Side-chain swaps in a minibinder against FliS

The target is the flagellar secretion chaperone FliS from Oceanospirillales.

Target sequence: MSTTPTDLYKSVEQDNEIPPHERVRMLLNTAITKLERAQQAHKEGDVVGRGELMGDVVTIIGFLQAALDKDQGGEIADNLDALYDYMTRRLGAFYLDQSLDSLVEVGKLLEDMREAWDGVAEQMKDQ

Starting binder sequence: MSKKKQRKKLEILKKVLEKALKKVQQNKEFFEEVLEQLIEKIEESDDEDDEQLKEEAKELIAHLKYLEKEIENIKEIIKDIEKLLEEQ

Computed backbone of the complex, before any changes:
């Protein structure tokens, strides 16, 4: 039984014990894992599996964008929204140039965001 | 568990799902444009060079079908939330 990104978001949003920063981190972790699995599916020739995993990643990016508080976050939220749009466009470029570089780049960006978010979570523990 | 707190959580979830629906629909449209470009490349290439492009088209079609499935899932959850809010 596989969990879709939409079902994951619903589940973590309804769980009172998951703080908001952990919800973002869980989505980022899921996207990173699914993108890694998409690269492996490519190597294995699993065309349908790669497509489903890529669809999952794009859906998660959509939820990360929807969760941005543009009213309160100002320029930072606008910059994150643009970065997520960039990720989506890089995933599209993969289909046209057939280079894994686009998938690797998106993966590194997602990892950098997770690391930055882990730093935020660590500061909240000290407070 | 207060009804006011539950109502607020449902309203927040609905709002995020509506934004996500719009974004996933926009992303699906973008990937449809990518598919059109990929098909044009296949039509312009020799048959020997086509195999990898055709594999990518198959994958992109699977990707698009999955996005449509997620769009419908989001719509169903929004509808379920709307029914719950009406009962409150």
């Amino acid at each position: 039984m596989s969990t879709t990104p939409t079902d994951l978001y619903k589940s973590v949003e309804q769980d009172n014990e998951i703080p908001p920063h952990e919800r973002v981190r869980m989505l980022l972790n899921t996207a990173i894992t699914k993108l890694e699995r998409a690269q492996q599916a490519h190597k294995e020739g699993d065309v349908v599996g790669r497509g489903e995993l890529m669809g999952d990643v794009v859906t998660i990016i959509g939820f990360l964008q929807a969760a941005l508080d543009k009213d309160q976050g100002g320029e930072i939220a606008d910059n994150l929204d643009a970065l997520y749009d960039y990720m989506t466009r890089r995933l599209g470029a993969f289909y046209l140039d057939q280079s894994l570089d686009s998938l690797v780049e998106v993966g590194k960006l997602l990892e950098d965001m997770r690391e930055a978010w882990d730093g935020v979570a660590e500061q909240m523990k000290d407070q | 568990m207060s009804k006011k707190k539950q109502r607020k959580k449902l309203e927040i979830l609905k709002k995020v799902l509506e934004k996500a629906l719009k974004k996933v629909q926009q992303n699906k449209e973008f990937f449809e444009e990518v598919l059109e470009q990929l098909i044009e490349k296949i039509e312009e290439s020799d048959d020997e060079d086509d195999e990898q492009l055709k594999e990518e088209a198959k994958e992109l079609i699977a990707h698009l079908k999955y996005l449509e499935k997620e769009i419908e899932n989001i719509k169903e959850i929004i509808k379920d939330i709307e029914k719950l809010l009406e009962e409150q």

All structures and changes in binding described here are computed predictions, not measurements.

1. With the starting design as the reference, p.Phe31Gln weakens the modelled interaction. Binder Phe31, in helix 1, lies against target Val58, Thr88, Leu91, Gly92 and Tyr95, whereas glutamine only grazes Thr88 and Gly92. The neighboring binder Phe30 also loses its contacts with those two residues. A flexible polar amide is probably a poor substitute for a broad ring on this largely nonpolar patch.

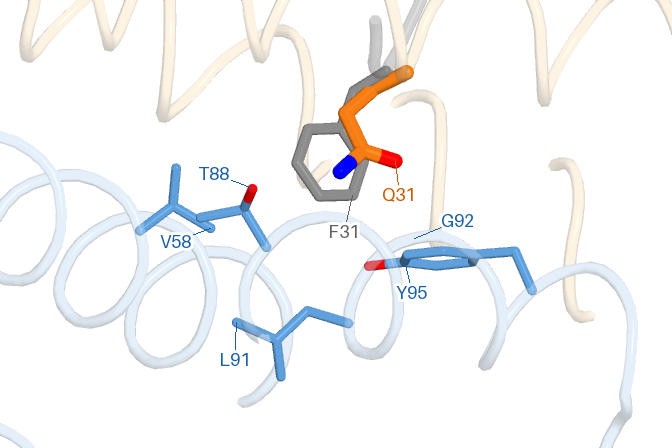
The p.Phe31Gln swap, with the old side chain in gray, the new one in orange, and target Val58, Thr88, Leu91, Gly92 and Tyr95 in blue. Here and below, any dashes link polar atoms that lie close in one sampled model; a bond that most other predictions lack is treated as absent in the text.

2. The p.Phe31Val variant is strongly disfavored by the calculation. The binder cannot be placed reliably on FliS, so there are no new contacts to compare. Valine is nonpolar but much shorter than phenylalanine, which suggests that hydrophobicity is not enough without the reach to span the patch from target Val58 to Tyr95.

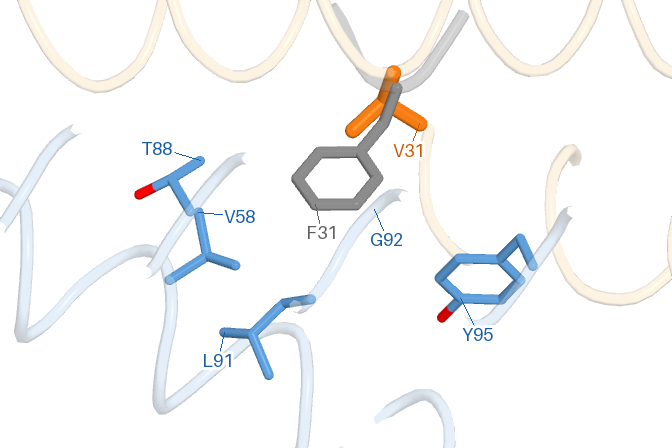
The p.Phe31Val swap beside target Val58, Thr88, Leu91, Gly92 and Tyr95.

3. Combining p.Leu60Ile and p.Ile74Pro in helix 2 makes the modelled interaction weaker. Binder Ile60 still meets target Tyr95, but Pro74 keeps target Thr6 while giving up Phe63, and several helix 1 contacts disappear. Proline lacks the backbone hydrogen-bond donor that a helix uses, making it the likelier cause, although neither swap is tested alone.

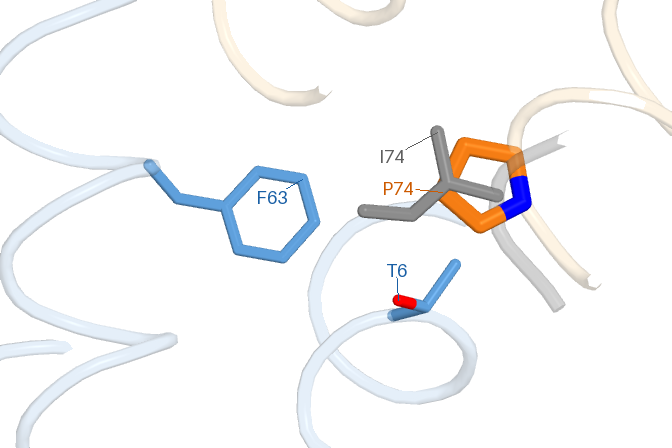
The p.Ile74Pro swap with target Thr6 and Phe63.

4. The modelled interaction gets stronger with p.Asn73Lys. This helix 2 position stays against target Thr6, and its hydrogen bond to target Asp7 becomes a salt bridge. Elsewhere, binder Lys9 gains contact with target Gln14. Pairing a positive side chain with the aspartate plausibly accounts for the gain, and this variant becomes the reference.

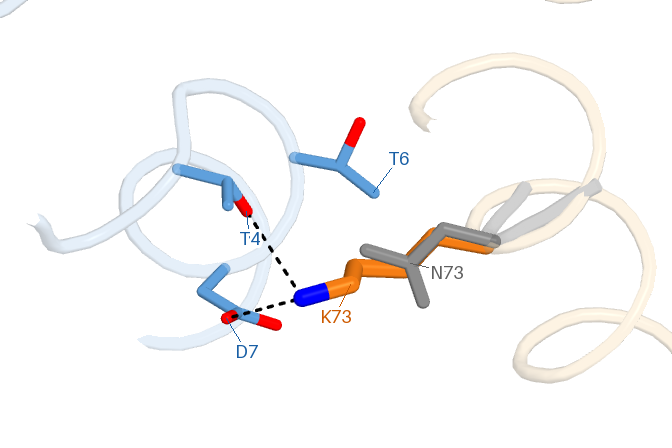
The p.Asn73Lys swap near target Thr4, Thr6 and Asp7.

5. The helix 1 swap p.Val16Met leaves the modelled interaction about the same. Valine touches target Tyr9 and Ala66, while the longer methionine touches Tyr9 and Ala67. Nearby, binder Leu17 replaces Leu13 against target Tyr9 and leaves target Phe63. Contacts appear to be exchanged for others of similar value, and the swap is not kept.

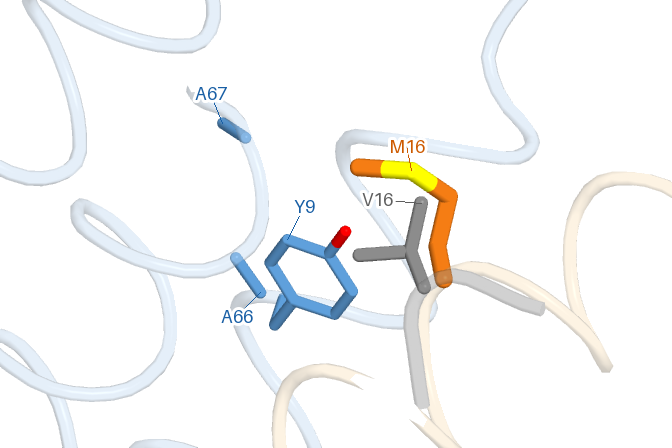
The p.Val16Met swap with target Tyr9, Ala66 and Ala67.

6. Together, p.Ala20Val and p.Phe30Asn in helix 1 are heavily disfavored by the calculation, and no dependable bound arrangement emerges. In the reference, binder Ala20 sits against target Phe63, and binder Phe30 covers target Thr88, Arg89 and Gly92. Valine may crowd a space suited to alanine, asparagine may remove useful nonpolar surface, or both may contribute.

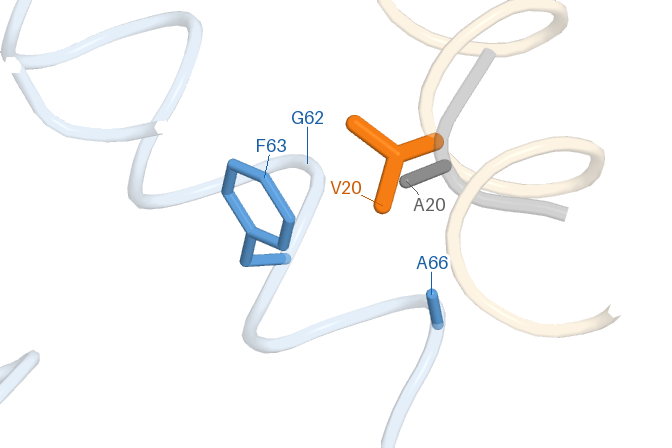
The p.Ala20Val swap beside target Gly62, Phe63 and Ala66.

7. A variant carrying p.Val16Gln and p.Val24Leu is neither favored nor disfavored by the calculation. Binder position 16 trades its packing against target Tyr9 and Ala66 for a hydrogen bond to Tyr9. Binder Leu24 rests on target Thr59, as valine does. Both helix 1 sites seem to have room for a longer side chain, but the reference is unchanged.

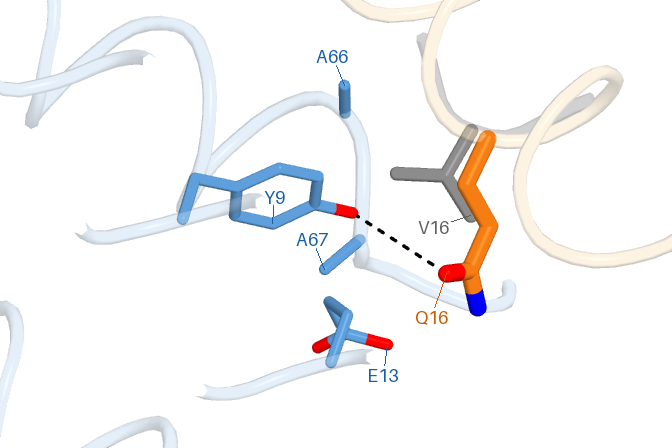
The p.Val16Gln swap among target Tyr9, Glu13, Ala66 and Ala67.

8. With p.Lys23Val and p.Glu70Arg, the modelled interaction becomes much weaker. In helix 1, binder Val23 retains target Gly62 but loses lysine's contact with Gln65 and its salt bridge to Asp85. In helix 2, binder Glu70 touches target Pro5 and Thr59 and hydrogen-bonds to the side chain and backbone of Thr6, whereas arginine merely brushes Thr59. Removing a negative charge near target Asp56 might seem helpful, but any relief is apparently outweighed by the losses at one or both sites.

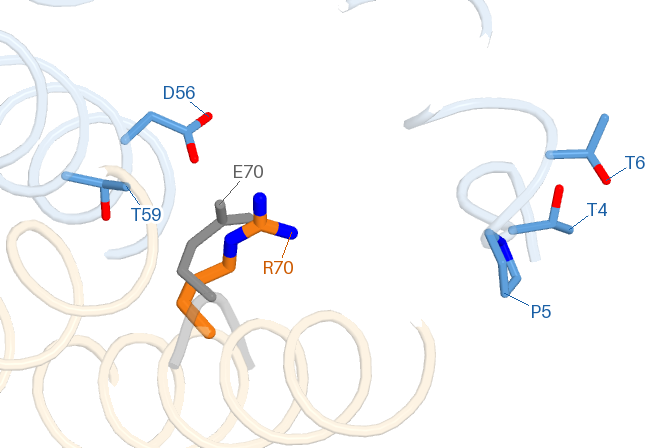
The p.Glu70Arg swap with target Thr4, Pro5, Thr6, Asp56 and Thr59.

9. The calculation disfavors the pairing of p.Phe31Ile with p.Glu59Ile. Binder Ile31 makes only a glancing contact with target Gly92, leaving most of the ring's patch uncovered. In helix 2, binder Ile59 still touches target Val47 and Tyr95, but lacks glutamate's salt bridge to Arg50 and its hydrogen bonds to Tyr95 and the Gly51 backbone. Either loss could explain the result.

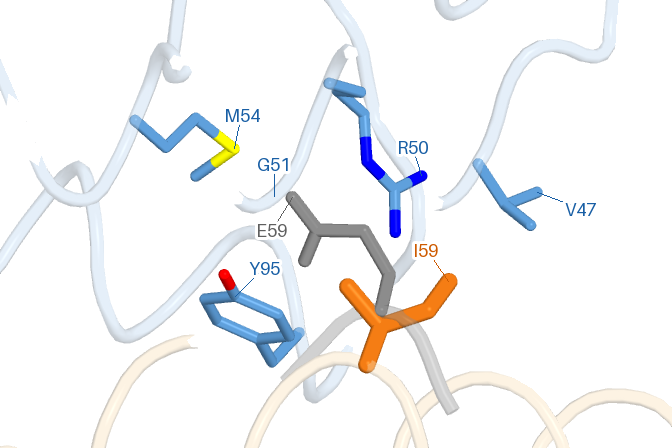
The p.Glu59Ile swap near target Val47, Arg50, Gly51, Met54 and Tyr95.

10. Introducing p.Lys9Ile and p.Leu60Phe greatly weakens the modelled interaction. Binder Lys9, in helix 1, hydrogen-bonds to target Asn16 and the Gln14 backbone, despite lying near the like charge of target Arg23. The isoleucine side chain cannot form these bonds and scarcely reaches Asn16. Binder Phe60 keeps leucine's contact with target Tyr95. The lost polar bonds are the more visible explanation, though a cost from the bulkier ring cannot be excluded.

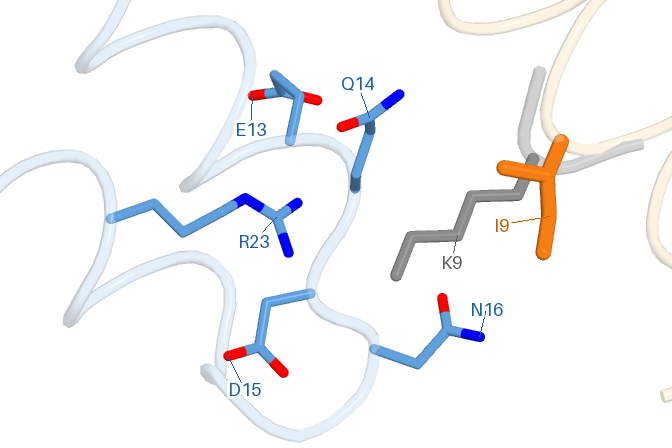
The p.Lys9Ile swap with target Glu13, Gln14, Asp15, Asn16 and Arg23.

11. Made on the reference that now carries Lys73, p.Phe31Val gives a far weaker modelled interaction. This time the complex can be inspected, and binder Val31 has no persistent contact with FliS. Binder Leu13 and Val16 also lose contacts farther along the helix. Together with the glutamine and isoleucine variants, this suggests that the patch around target Leu91 calls for the size and flat shape of a ring.

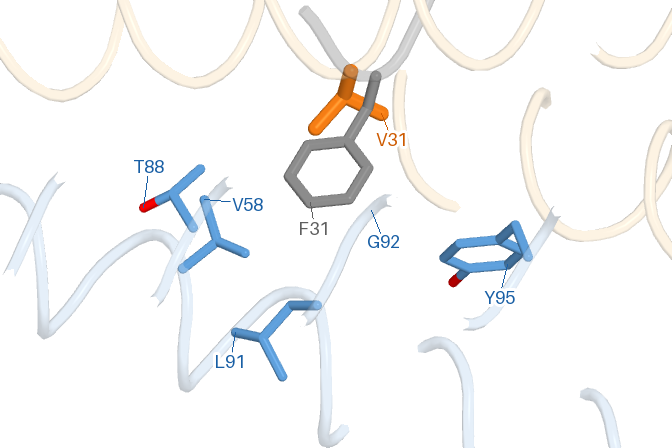
The p.Phe31Val swap shown with target Val58, Thr88, Leu91, Gly92 and Tyr95.

12. The modelled interaction holds steady with p.Leu17Glu and p.Val24Leu. Binder position 17, in helix 1, leaves target Phe63 and forms a salt bridge with target Lys10, while binder Leu24 again meets target Thr59. Binder Leu13 and Val16 both lose contact with target Tyr9. The new charge pair may simply offset the lost packing, and neither swap is carried forward.

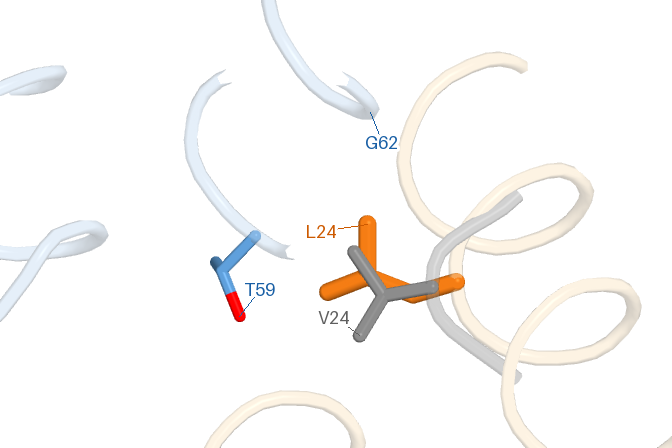
The p.Val24Leu swap beside target Thr59 and Gly62.

13. On its own, p.Leu17Phe makes no appreciable difference to the modelled interaction. The ring settles against target Tyr9 and Lys10 instead of Phe63, and neighboring binder contacts shift. Since both a charged and an aromatic replacement are accommodated, binder position 17 appears able to use several partners. The reference keeps leucine.

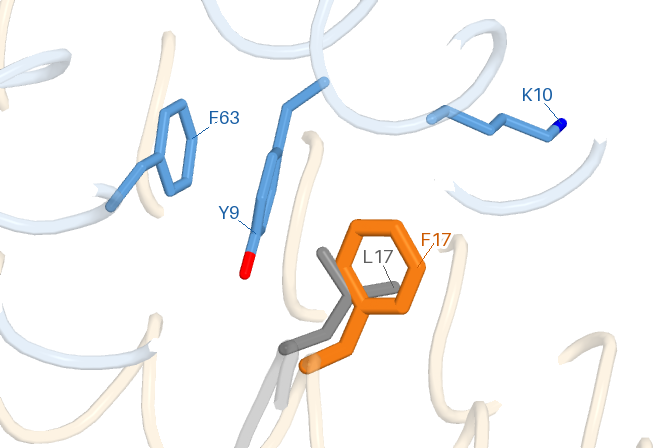
The p.Leu17Phe swap with target Tyr9, Lys10 and Phe63.

14. The helix 2 swap p.Lys69Arg is favored by the calculation. It preserves the positive charge, and neither side chain holds a consistent contact with FliS in this comparison, so the contacts do not explain the gain. The variant becomes the reference, carrying both Arg69 and Lys73.

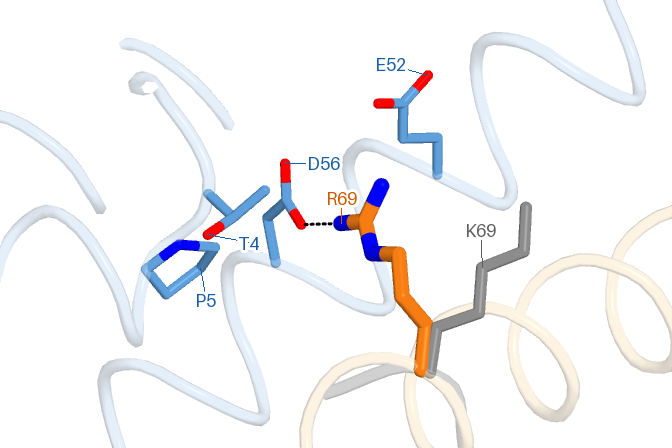
The p.Lys69Arg swap shown with target Thr4, Pro5, Glu52 and Asp56.

15. Adding p.Glu56Asn and p.His63Val, both in helix 2, strengthens the modelled interaction. Binder position 56 gives up a salt bridge with target Arg50 and a contact with Gln98, and instead lies against target Tyr95 and hydrogen-bonds to its backbone. Binder Val63 touches only target Gly51, whereas histidine also reaches Met54, Gly55 and Tyr95, hydrogen-bonding to the last. Elsewhere, binder Glu55 gains target Val47, and binder Lys23 switches from target Asp85 to Asp81. The new backbone bond may help, as may removing a polar ring from the interface, but the effects cannot be separated. Both swaps enter the reference.

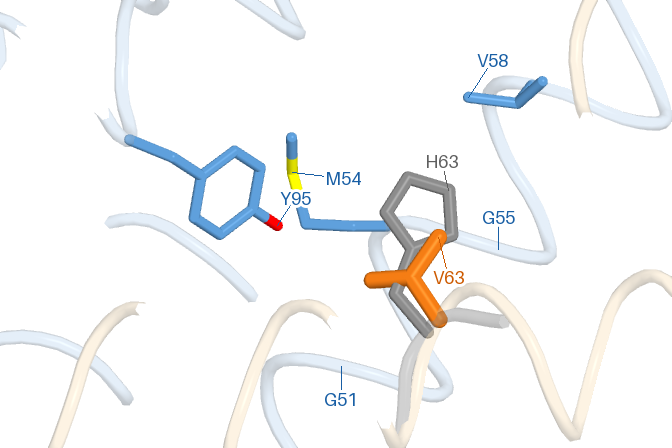
The p.His63Val swap among target Gly51, Met54, Gly55, Val58 and Tyr95.

16. The calculation is essentially indifferent to p.Lys58Val. Both side chains at this helix 2 position touch target Val47, which suggests that the contact needs only some hydrocarbon surface and depends little on charge. The reference retains lysine.

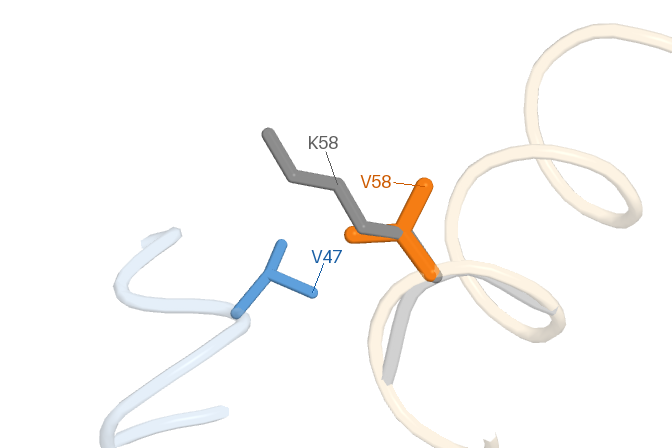
The p.Lys58Val swap next to target Val47.

17. With p.Lys23Leu, the modelled interaction is about as strong as before. Lysine meets target Gly62 and Gln65 and forms a salt bridge with Asp81, while leucine lies against Gln65 and Ala66. Nonpolar packing seems able to stand in for the charge pair. This points toward p.Glu70Arg as the main cost in variant 8, although that variant has valine at position 23 and a different background. The swap is not adopted.

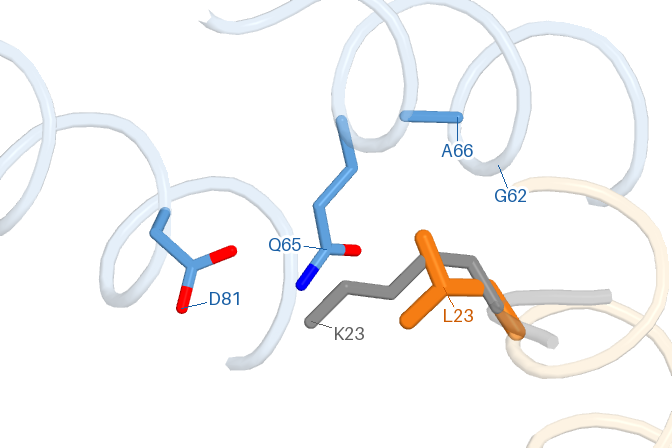
The p.Lys23Leu swap with target Gly62, Gln65, Ala66 and Asp81.

The best design overall is variant 15, which carries p.Glu56Asn, p.His63Val, p.Lys69Arg and p.Asn73Lys, all in helix 2. Its modelled interaction is far stronger than that of the starting design, and its interface is predicted with confidence. In this complex, binder Arg69 forms a salt bridge with target Glu52, a possible reason for its benefit that is not seen in variant 14.

Final binder sequence: MSKKKQRKKLEILKKVLEKALKKVQQNKEFFEEVLEQLIEKIEESDDEDDEQLKENAKELIAVLKYLEREIEKIKEIIKDIEKLLEEQ

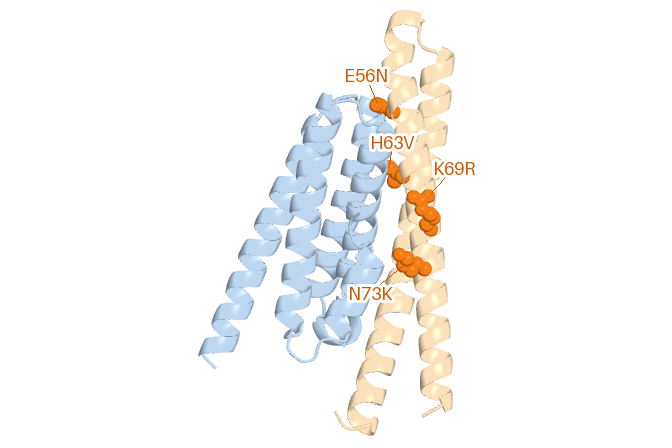
The whole final complex, with FliS in pale blue, the binder in pale orange, and the side chains that differ from the start as orange spheres.

Against FliS, the predictions favor a binder with an aromatic anchor supported by well-matched polar contacts. The clearest requirement is binder Phe31, on the patch formed by target Val58, Thr88, Leu91, Gly92 and Tyr95. Single swaps also support lysine at binder position 73, facing target Asp7, and arginine at 69, near target Glu52. Binder Asn56 and Val63 are favored as a pair, offering an amide to the backbone of target Tyr95 and a compact nonpolar group to target Gly51.

Paired swaps argue, less directly, for keeping the hydrogen-bonding binder residues Lys9, Glu59 and Glu70, along with small Ala20, aromatic Phe30, and nonpolar Leu60 and Ile74. Binder positions 16, 17, 24 and 58 accept the replacements tried, and 23 accepts leucine, without predicted gain. The calculation disfavors smaller or polar side chains at position 31, as well as variants that put proline in helix 2, reverse the charge at 70, or replace the polar groups at 9 or 59 with hydrocarbon.